# Fitting a nanobody to a HigA antidote protein

A surface that mixes oily and charged groups poses an awkward problem: a binder must cover the nonpolar atoms without leaving polar ones stripped of water and unpartnered. The target here, a HigA family addiction module antidote protein from Paracoccaceae, offered such a site, with helices carrying phenylalanines beside glutamates and an adjoining loop exposing its backbone. All structures and binding effects described here were computed, not measured.

Target sequence: MLQTLNSPTITEALDPVHPGEVLAEEFLAPKGLSAAALARHIGVPANRVSEIVAGRRAITGDTALRLAAAFGTSAEFWMGLQMRWELAVAARRGVGEVGPL

Starting nanobody sequence: QVQLQESGGGSVQAGGSLKLSCAASGRTYLTFYLGWFRQAPGQDREFVATIDFFGSTEYADSVKGRFTISRDNAKNTGYLQMNSLKPEDTAVYYCAATILAGPDRVENMQYWGQGTQVTVSS

Predicted structure:
Amino acid sequence: MLQTLNSPTITEALDPVHPGEVLAEEFLAPKGLSAAALARHIGVPANRVSEIVAGRRAITGDTALRLAAAFGTSAEFWMGLQMRWELAVAARRGVGEVGPL
Amino acid sequence: QVQLQESGGGSVQAGGSLKLSCAASGRTYLTFYLGWFRQAPGQDREFVATIDFFGSTEYADSVKGRFTISRDNAKNTGYLQMNSLKPEDTAVYYCAATILAGPDRVENMQYWGQGTQVTVSS
């Protein structure tokens, strides 16, 4: 279990959040912007953004750079969300017994 | 959204040290940048230091070498270690957070703490 990702030492318990949920709730909804409209604006196929929003597709470096440009964030913000999501999912599935070398 | 709570302010003699803390709660993924700003009486709020989630830092020239910003991502808490304090460091210190680029600019901060007073006596 990844203690740092799911640590109870924070006053609020934090579930991992897929980057697509953050994109939809914090960026698209407040602007009334559809996934298709965003995809047109950042120059990617429409299904790339819709699949990210649906939680079915990872944010890659290319997408992170395009989202950073569109929304005025850093690309590292998007890659950080993706990293935390991937580690949380992997920890939940478990990796068995792996000791230090 | 995000709540930021500062602690650790107080009074100290010139040359002394203080450590400020900023505890974040709520949607803490929105605290990609954590920063400290300060406001002296009659002055505009000015940038002090910022740190991103990965530990990359930036400092105002006036505090370089004396102040160190850090963060503990597991605790969603940022820190400002202030050494070699001078009377001109006297101000209300504000913790701030944003996901926007340019975290050294007041206008790019999305969330603010209520501030903590630091007073440095000569």

Residues are numbered sequentially along each chain, not by an antibody scheme.

In the starting model, the nanobody's CDR1 loop placed Arg27, Tyr29 and Leu30 around target Glu26, and Phe32 against target Glu76 and Phe77. In CDR2, Phe53 and Phe54 lay along the target helix running from Glu76 to Arg84. In CDR3, Ile99 met target Phe27, Thr73 and Phe77, while Ala101 made a backbone hydrogen bond with target Gly72. Each variant was compared with the parent, meaning the best design up to that point.

## The helical face around target Phe77 and Arg84

The binder bearing T28I/F32K/I99V was predicted to underperform the parent by a wide margin. No reliable pose emerged, so the new contacts were unknown. Binder Thr28 had only grazed target Leu14, but Phe32 and Ile99 had both covered target Phe77. Exchanging a ring for a charged lysine there was plausibly costly, though three simultaneous replacements left the cause open.

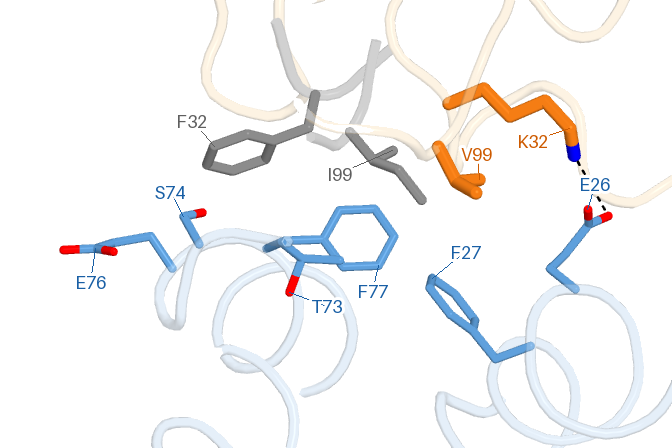
Replacements I99V and F32K near target Phe27, Glu76 and Phe77, with old side chains gray, new ones orange and target residues blue. Throughout, dashed lines are the polar contacts of just the one model drawn; the text goes by what most predictions agree on, which may be fewer bonds.

If F53Y were tested, it should come out ahead of the parent. Binder Phe53 had rested on target Arg84; tyrosine kept that contact and reached target Pro8 as the pose shifted. A ring with a polar tip may suit a position beside arginine, although no new hydrogen bond appeared. This variant became the parent.

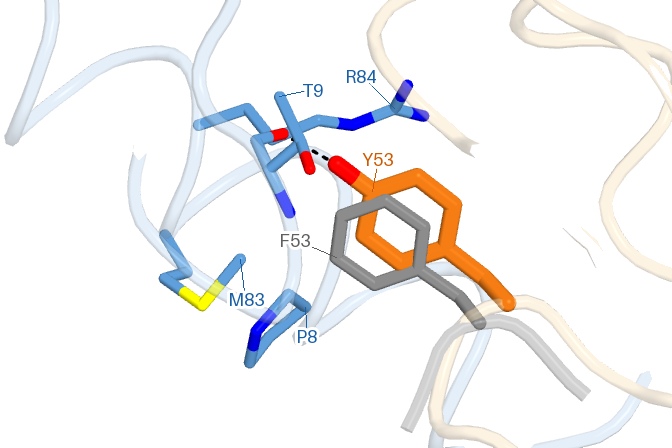
F53Y beside target Pro8, Met83 and Arg84.

After F32H/Y53Q/F54W, the binder was predicted to hold the target far more loosely than the parent did. The model could not place it with confidence. Three rings that had lined target Glu76 through Arg84 were changed at once, to a more polar ring, an amide and a bulkier ring, so none could be blamed alone.

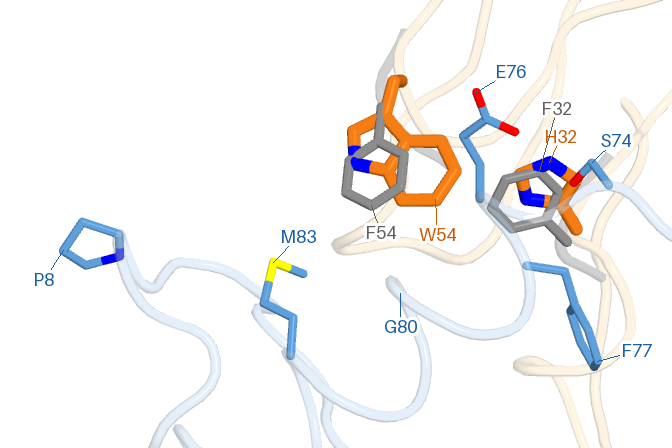
F54W and F32H near target Glu76, Phe77, Gly80 and Met83.

## The target's Gly72 loop and the neighboring helices

For T28A/A101N/N108K, the computed verdict was an improved binder. Asn101 kept alanine's backbone bond to target Gly72, nestled against Gly72 and Thr73, and added hydrogen bonds to the backbone of target Thr73 and Ser74. Binder positions 28 and 108 made no stable contact before or after, while Leu30 lost target Glu26 and Ile99 lost target Thr73. The amide, which can both donate and accept hydrogen bonds, was the likeliest source of the gain but was not isolated. All three replacements were carried forward.

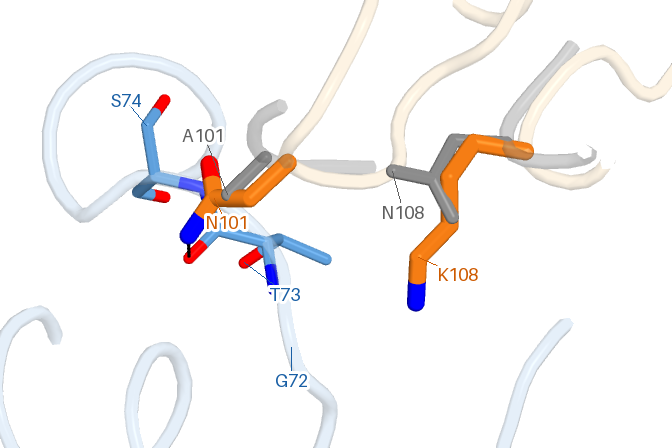
A101N and N108K, shown with target Gly72, Thr73 and Ser74.

The binder bearing Y29A/F54D/I99V was predicted to fall far short of the parent. It had no dependable pose. Binder Tyr29 had covered target Val17, Val22 and Leu81 and hydrogen-bonded to Glu26, Phe54 had covered target Glu76, Gly80 and Met83, and Ile99 had touched target Phe27 and Phe77. Removing two rings while introducing an acid near a glutamate probably outweighed the small trim at position 99.

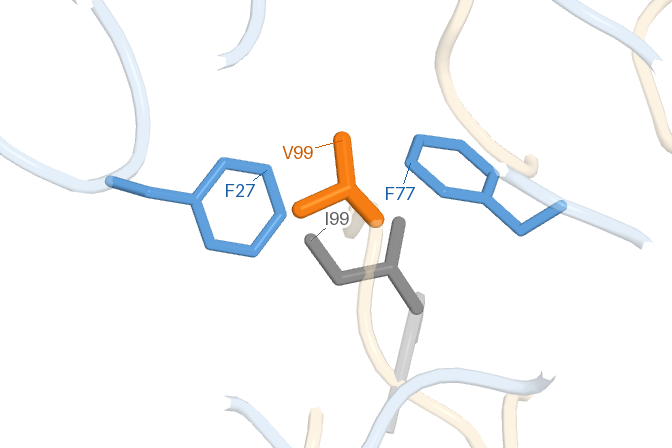
I99V beside target Phe27 and Phe77.

If Y53M/I99F/N101T were tested, it should finish far behind the parent. Binder Met53 extended from target Arg84 to Phe77 and Gly80, Phe99 added target Glu26, and Thr101 hydrogen-bonded to target Gly72 instead of Thr73 and Ser74. The pose shifted: binder Arg27 gained a salt bridge to target Glu21 and Tyr111 a hydrogen bond to target Glu26, but Tyr29 lost target Glu26 and Leu81. The new contacts apparently failed to repay the disturbance.

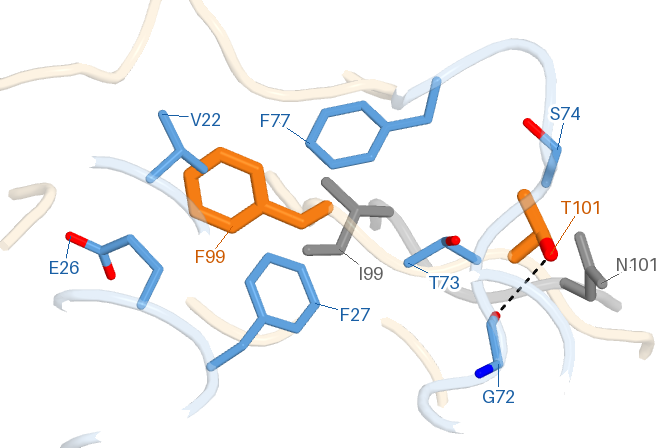
N101T and I99F among target Glu26, Phe27, Gly72, Thr73, Ser74 and Phe77.

After Y29D, the binder was expected to grip the target more loosely than the parent did. Aspartate merely brushed target Val22, Phe77, Leu81 and Arg84, giving up tyrosine's nonpolar packing and its hydrogen bond to target Glu26. Binder Leu30 regained Glu26, but a short, charged side chain seemed a poor filling for this greasy patch.

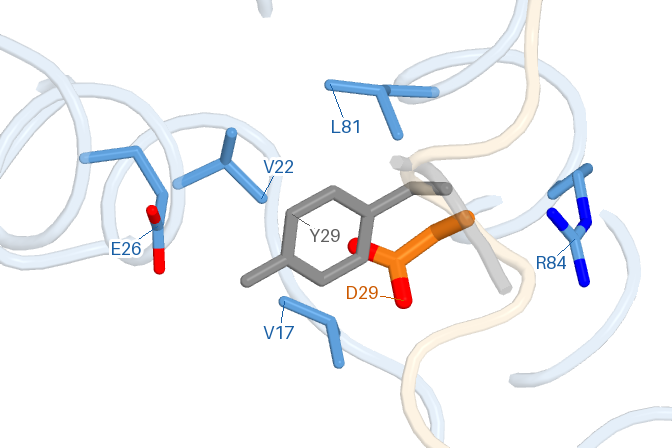
Y29D near target Val17, Val22, Glu26, Leu81 and Arg84.

The L100M variant was computed to be roughly equivalent to the parent. Leucine had skimmed target Phe71, Gly72 and Thr73, whereas methionine settled against Gly72. This position seemed too peripheral for the exchange to matter, and Leu100 stayed.

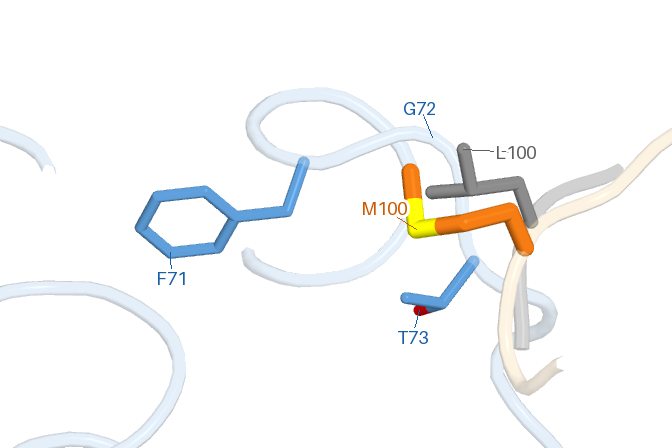
L100M beside target Phe71, Gly72 and Thr73.

The binder bearing F54Y/N101D was predicted to perform much worse than the parent. Tyr54 scarcely reached target Glu76, Gly80 and Met83, where phenylalanine had packed, and Asp101 retained only the backbone bond to target Gly72. Aspartate resembles asparagine in shape, but its charged side chain cannot donate a hydrogen bond. With two anchors loosened, their shares of the loss were unclear.

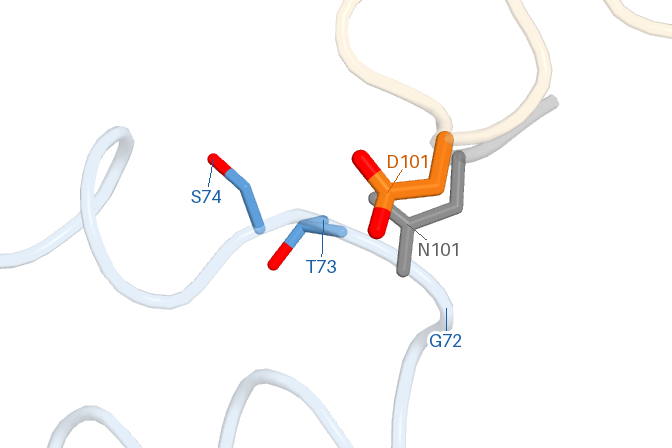
N101D beside target Gly72, Thr73 and Ser74.

If N101L were tested, it should trail the parent. Leucine kept the backbone bond to target Gly72 and lay against Gly72, Thr73 and Ser74, but lost asparagine's hydrogen bonds to the latter two. Because the side chains are similar in size, this single replacement suggested that the loop rewarded polar pairing over simple coverage.

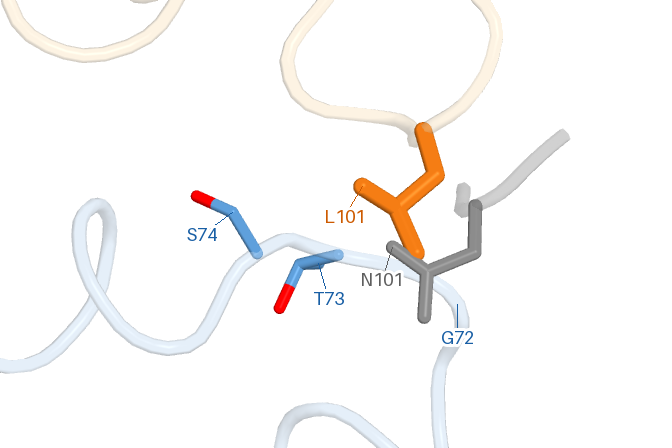
N101L against target Gly72, Thr73 and Ser74.

## CDR1 and the region around target Glu26 and Phe27

After T31V/I99V, the binder was predicted to hold on more tightly than the parent did. Val99 kept isoleucine's contacts with target Phe27 and Phe77 and recovered Thr73, while binder position 31 had no lasting contact as either residue. Binder Leu30 regained target Glu26 as Tyr29 stopped packing on it. Valine may have seated CDR3 more snugly, though an indirect effect of T31V was also possible. The pair was carried forward, and it suggested that I99V had not driven the earlier losses.

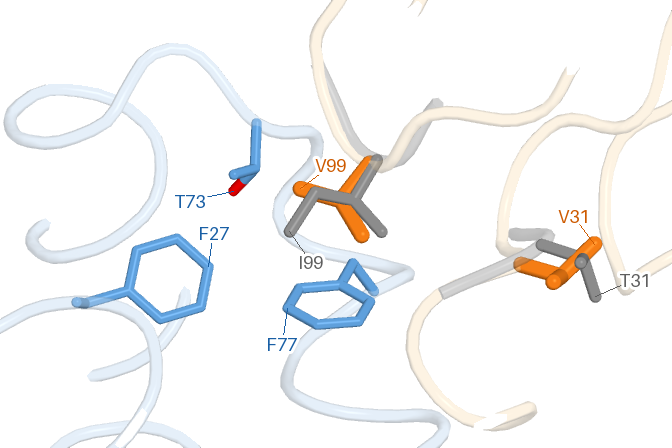
I99V and T31V, shown with target Phe27, Thr73 and Phe77.

For L30D, the computed verdict was a severely impaired binder. Leucine had leaned on target Glu26; aspartate found no steady partner, and the pose shifted. An earlier variant had improved despite losing that contact, so repulsion between the two acids, or a change in CDR1's shape, was a likelier explanation than lost packing alone.

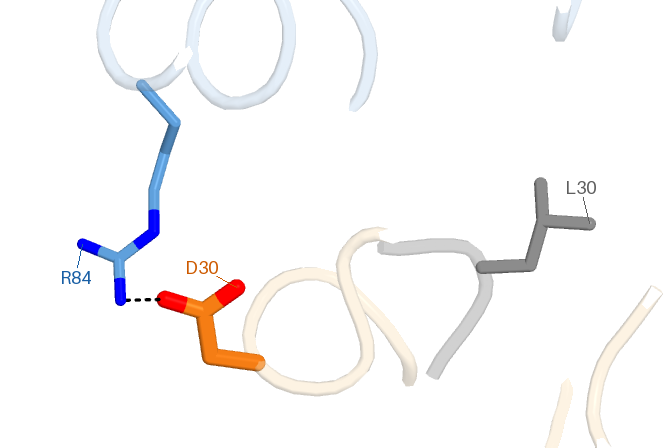
L30D with target Arg84, the old binder overlaid on the new pose.

## The flanks, from target Met83 to Gly72 and Leu14

The binder bearing F54R/L100Q/N101R was predicted to underperform the parent greatly. Arg54 gave up phenylalanine's packing on target Glu76 and Met83 and only grazed Glu76, forming no salt bridge. Gln100 remained as marginal as leucine. Arg101 kept the bonds to target Gly72 and Thr73 and traded the one to Ser74 for the backbone of Ala68. Those polar contacts did not rescue the combination.

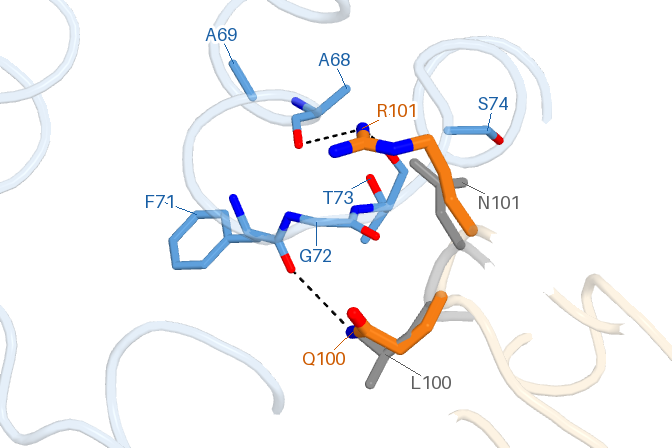
N101R and L100Q near target Ala68, Phe71, Gly72, Thr73 and Ser74.

If F54Y were tested alone, it should come out far behind the parent. Phenylalanine had packed on target Glu76 and Met83, but with tyrosine no convincing pose was found. The added hydroxyl may have lacked room or a hydrogen-bond partner. The very replacement favored at binder position 53 was thus disfavored one residue along.

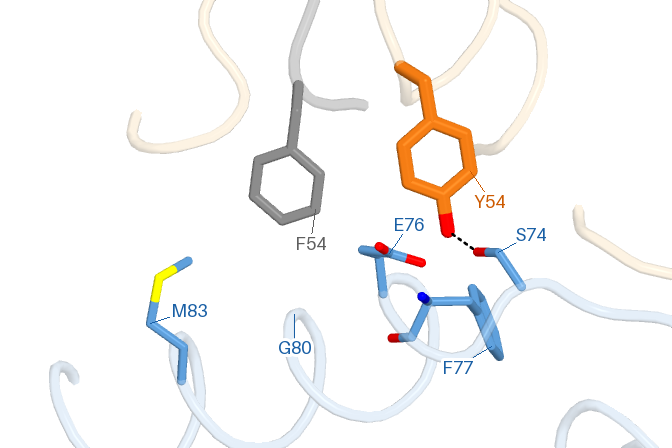
F54Y near target Glu76, Phe77, Gly80 and Met83.

After Y53M/V99A/N101Q, the modelled hold on the target was much looser than the parent's. Binder Met53 kept target Arg84 and added Gly80, but Ala99 lost target Phe27 and Thr73, retaining only Phe77. Gln101 kept its backbone bond to target Gly72 yet touched Thr73 and Ser74 without bonding to them. Alanine was perhaps too small and glutamine too long, though neither was tried alone.

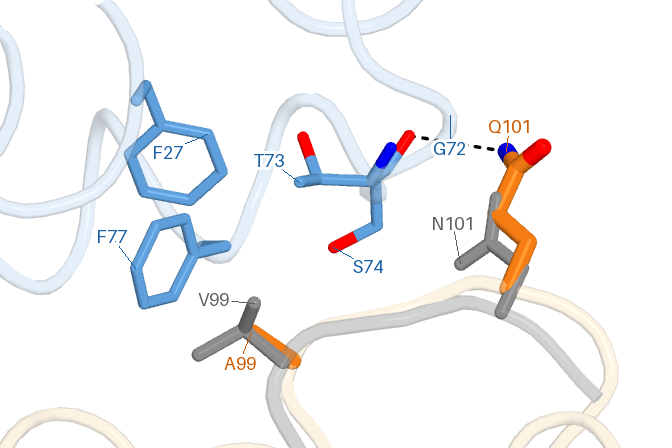
N101Q and V99A near target Phe27, Gly72, Thr73, Ser74 and Phe77.

The G26Y variant was computed to be a far weaker binder than the parent. Binder Gly26 had lightly touched target Leu14; tyrosine made no stable contact, and the pose moved. The contacts did not explain so large a loss, but glycine may have allowed a backbone bend that CDR1 needed.

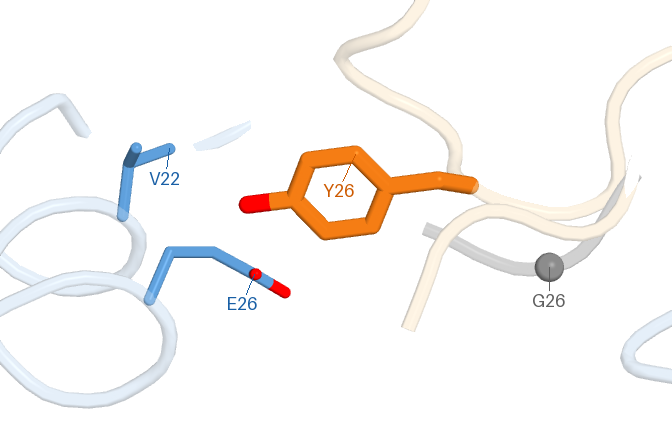
G26Y, shown with target Val22 and Glu26.

The binder bearing Y53F/N101A/D104G was predicted to underperform the parent. Phe53 touched target Met83 as well as Arg84, Ala101 kept only the backbone bond to target Gly72, and binder position 104 stayed clear of the target. The decline was consistent with undoing two earlier replacements, although D104G could also have contributed.

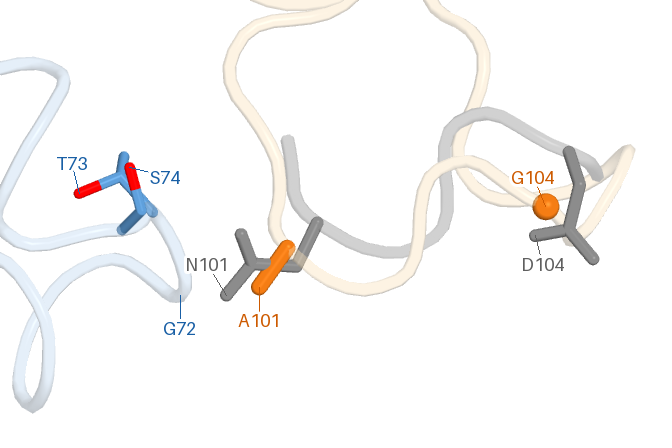
N101A and D104G, shown with target Gly72, Thr73 and Ser74.

## The whole interface

The best design carried T28A/T31V/F53Y/I99V/A101N/N108K. It was predicted to bind far better than the starting nanobody, with a confidently modelled interface.

Final nanobody sequence: QVQLQESGGGSVQAGGSLKLSCAASGRAYLVFYLGWFRQAPGQDREFVATIDYFGSTEYADSVKGRFTISRDNAKNTGYLQMNSLKPEDTAVYYCAATVLNGPDRVEKMQYWGQGTQVTVSS

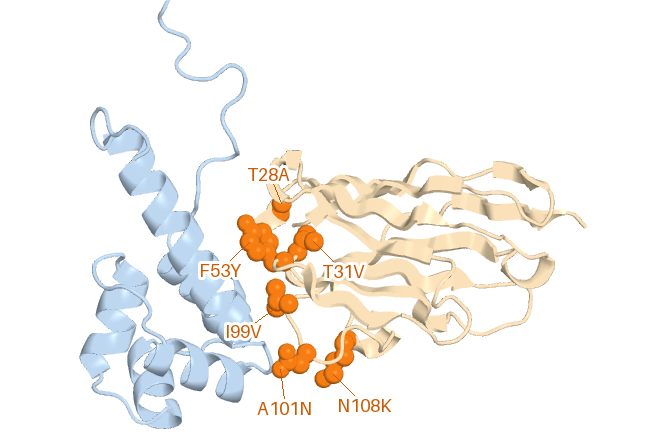
The final complex, with the target pale blue, the binder pale orange and side chains that differ from the start as orange spheres.

The predictions favored a nonpolar center with precisely placed polar edges. They favored binder Tyr29 over target Val17, Val22 and Leu81, Phe54 on target Glu76 and Met83, and Tyr53 beside target Arg84. At position 99, a compact branched residue such as valine suited target Phe27, Thr73 and Phe77, while at 101 asparagine best matched the backbone of target Gly72 through Ser74. Binder Phe32 on target Phe77 and the salt bridge from Arg27 to target Glu26 persisted, though neither was probed alone. Position 100 tolerated leucine or methionine.

The clearest things to avoid, according to the single replacements, were aspartate at binder position 29 or 30, a hydroxyl on the ring at 54, leucine in place of the amide at 101, and a bulky ring in place of Gly26.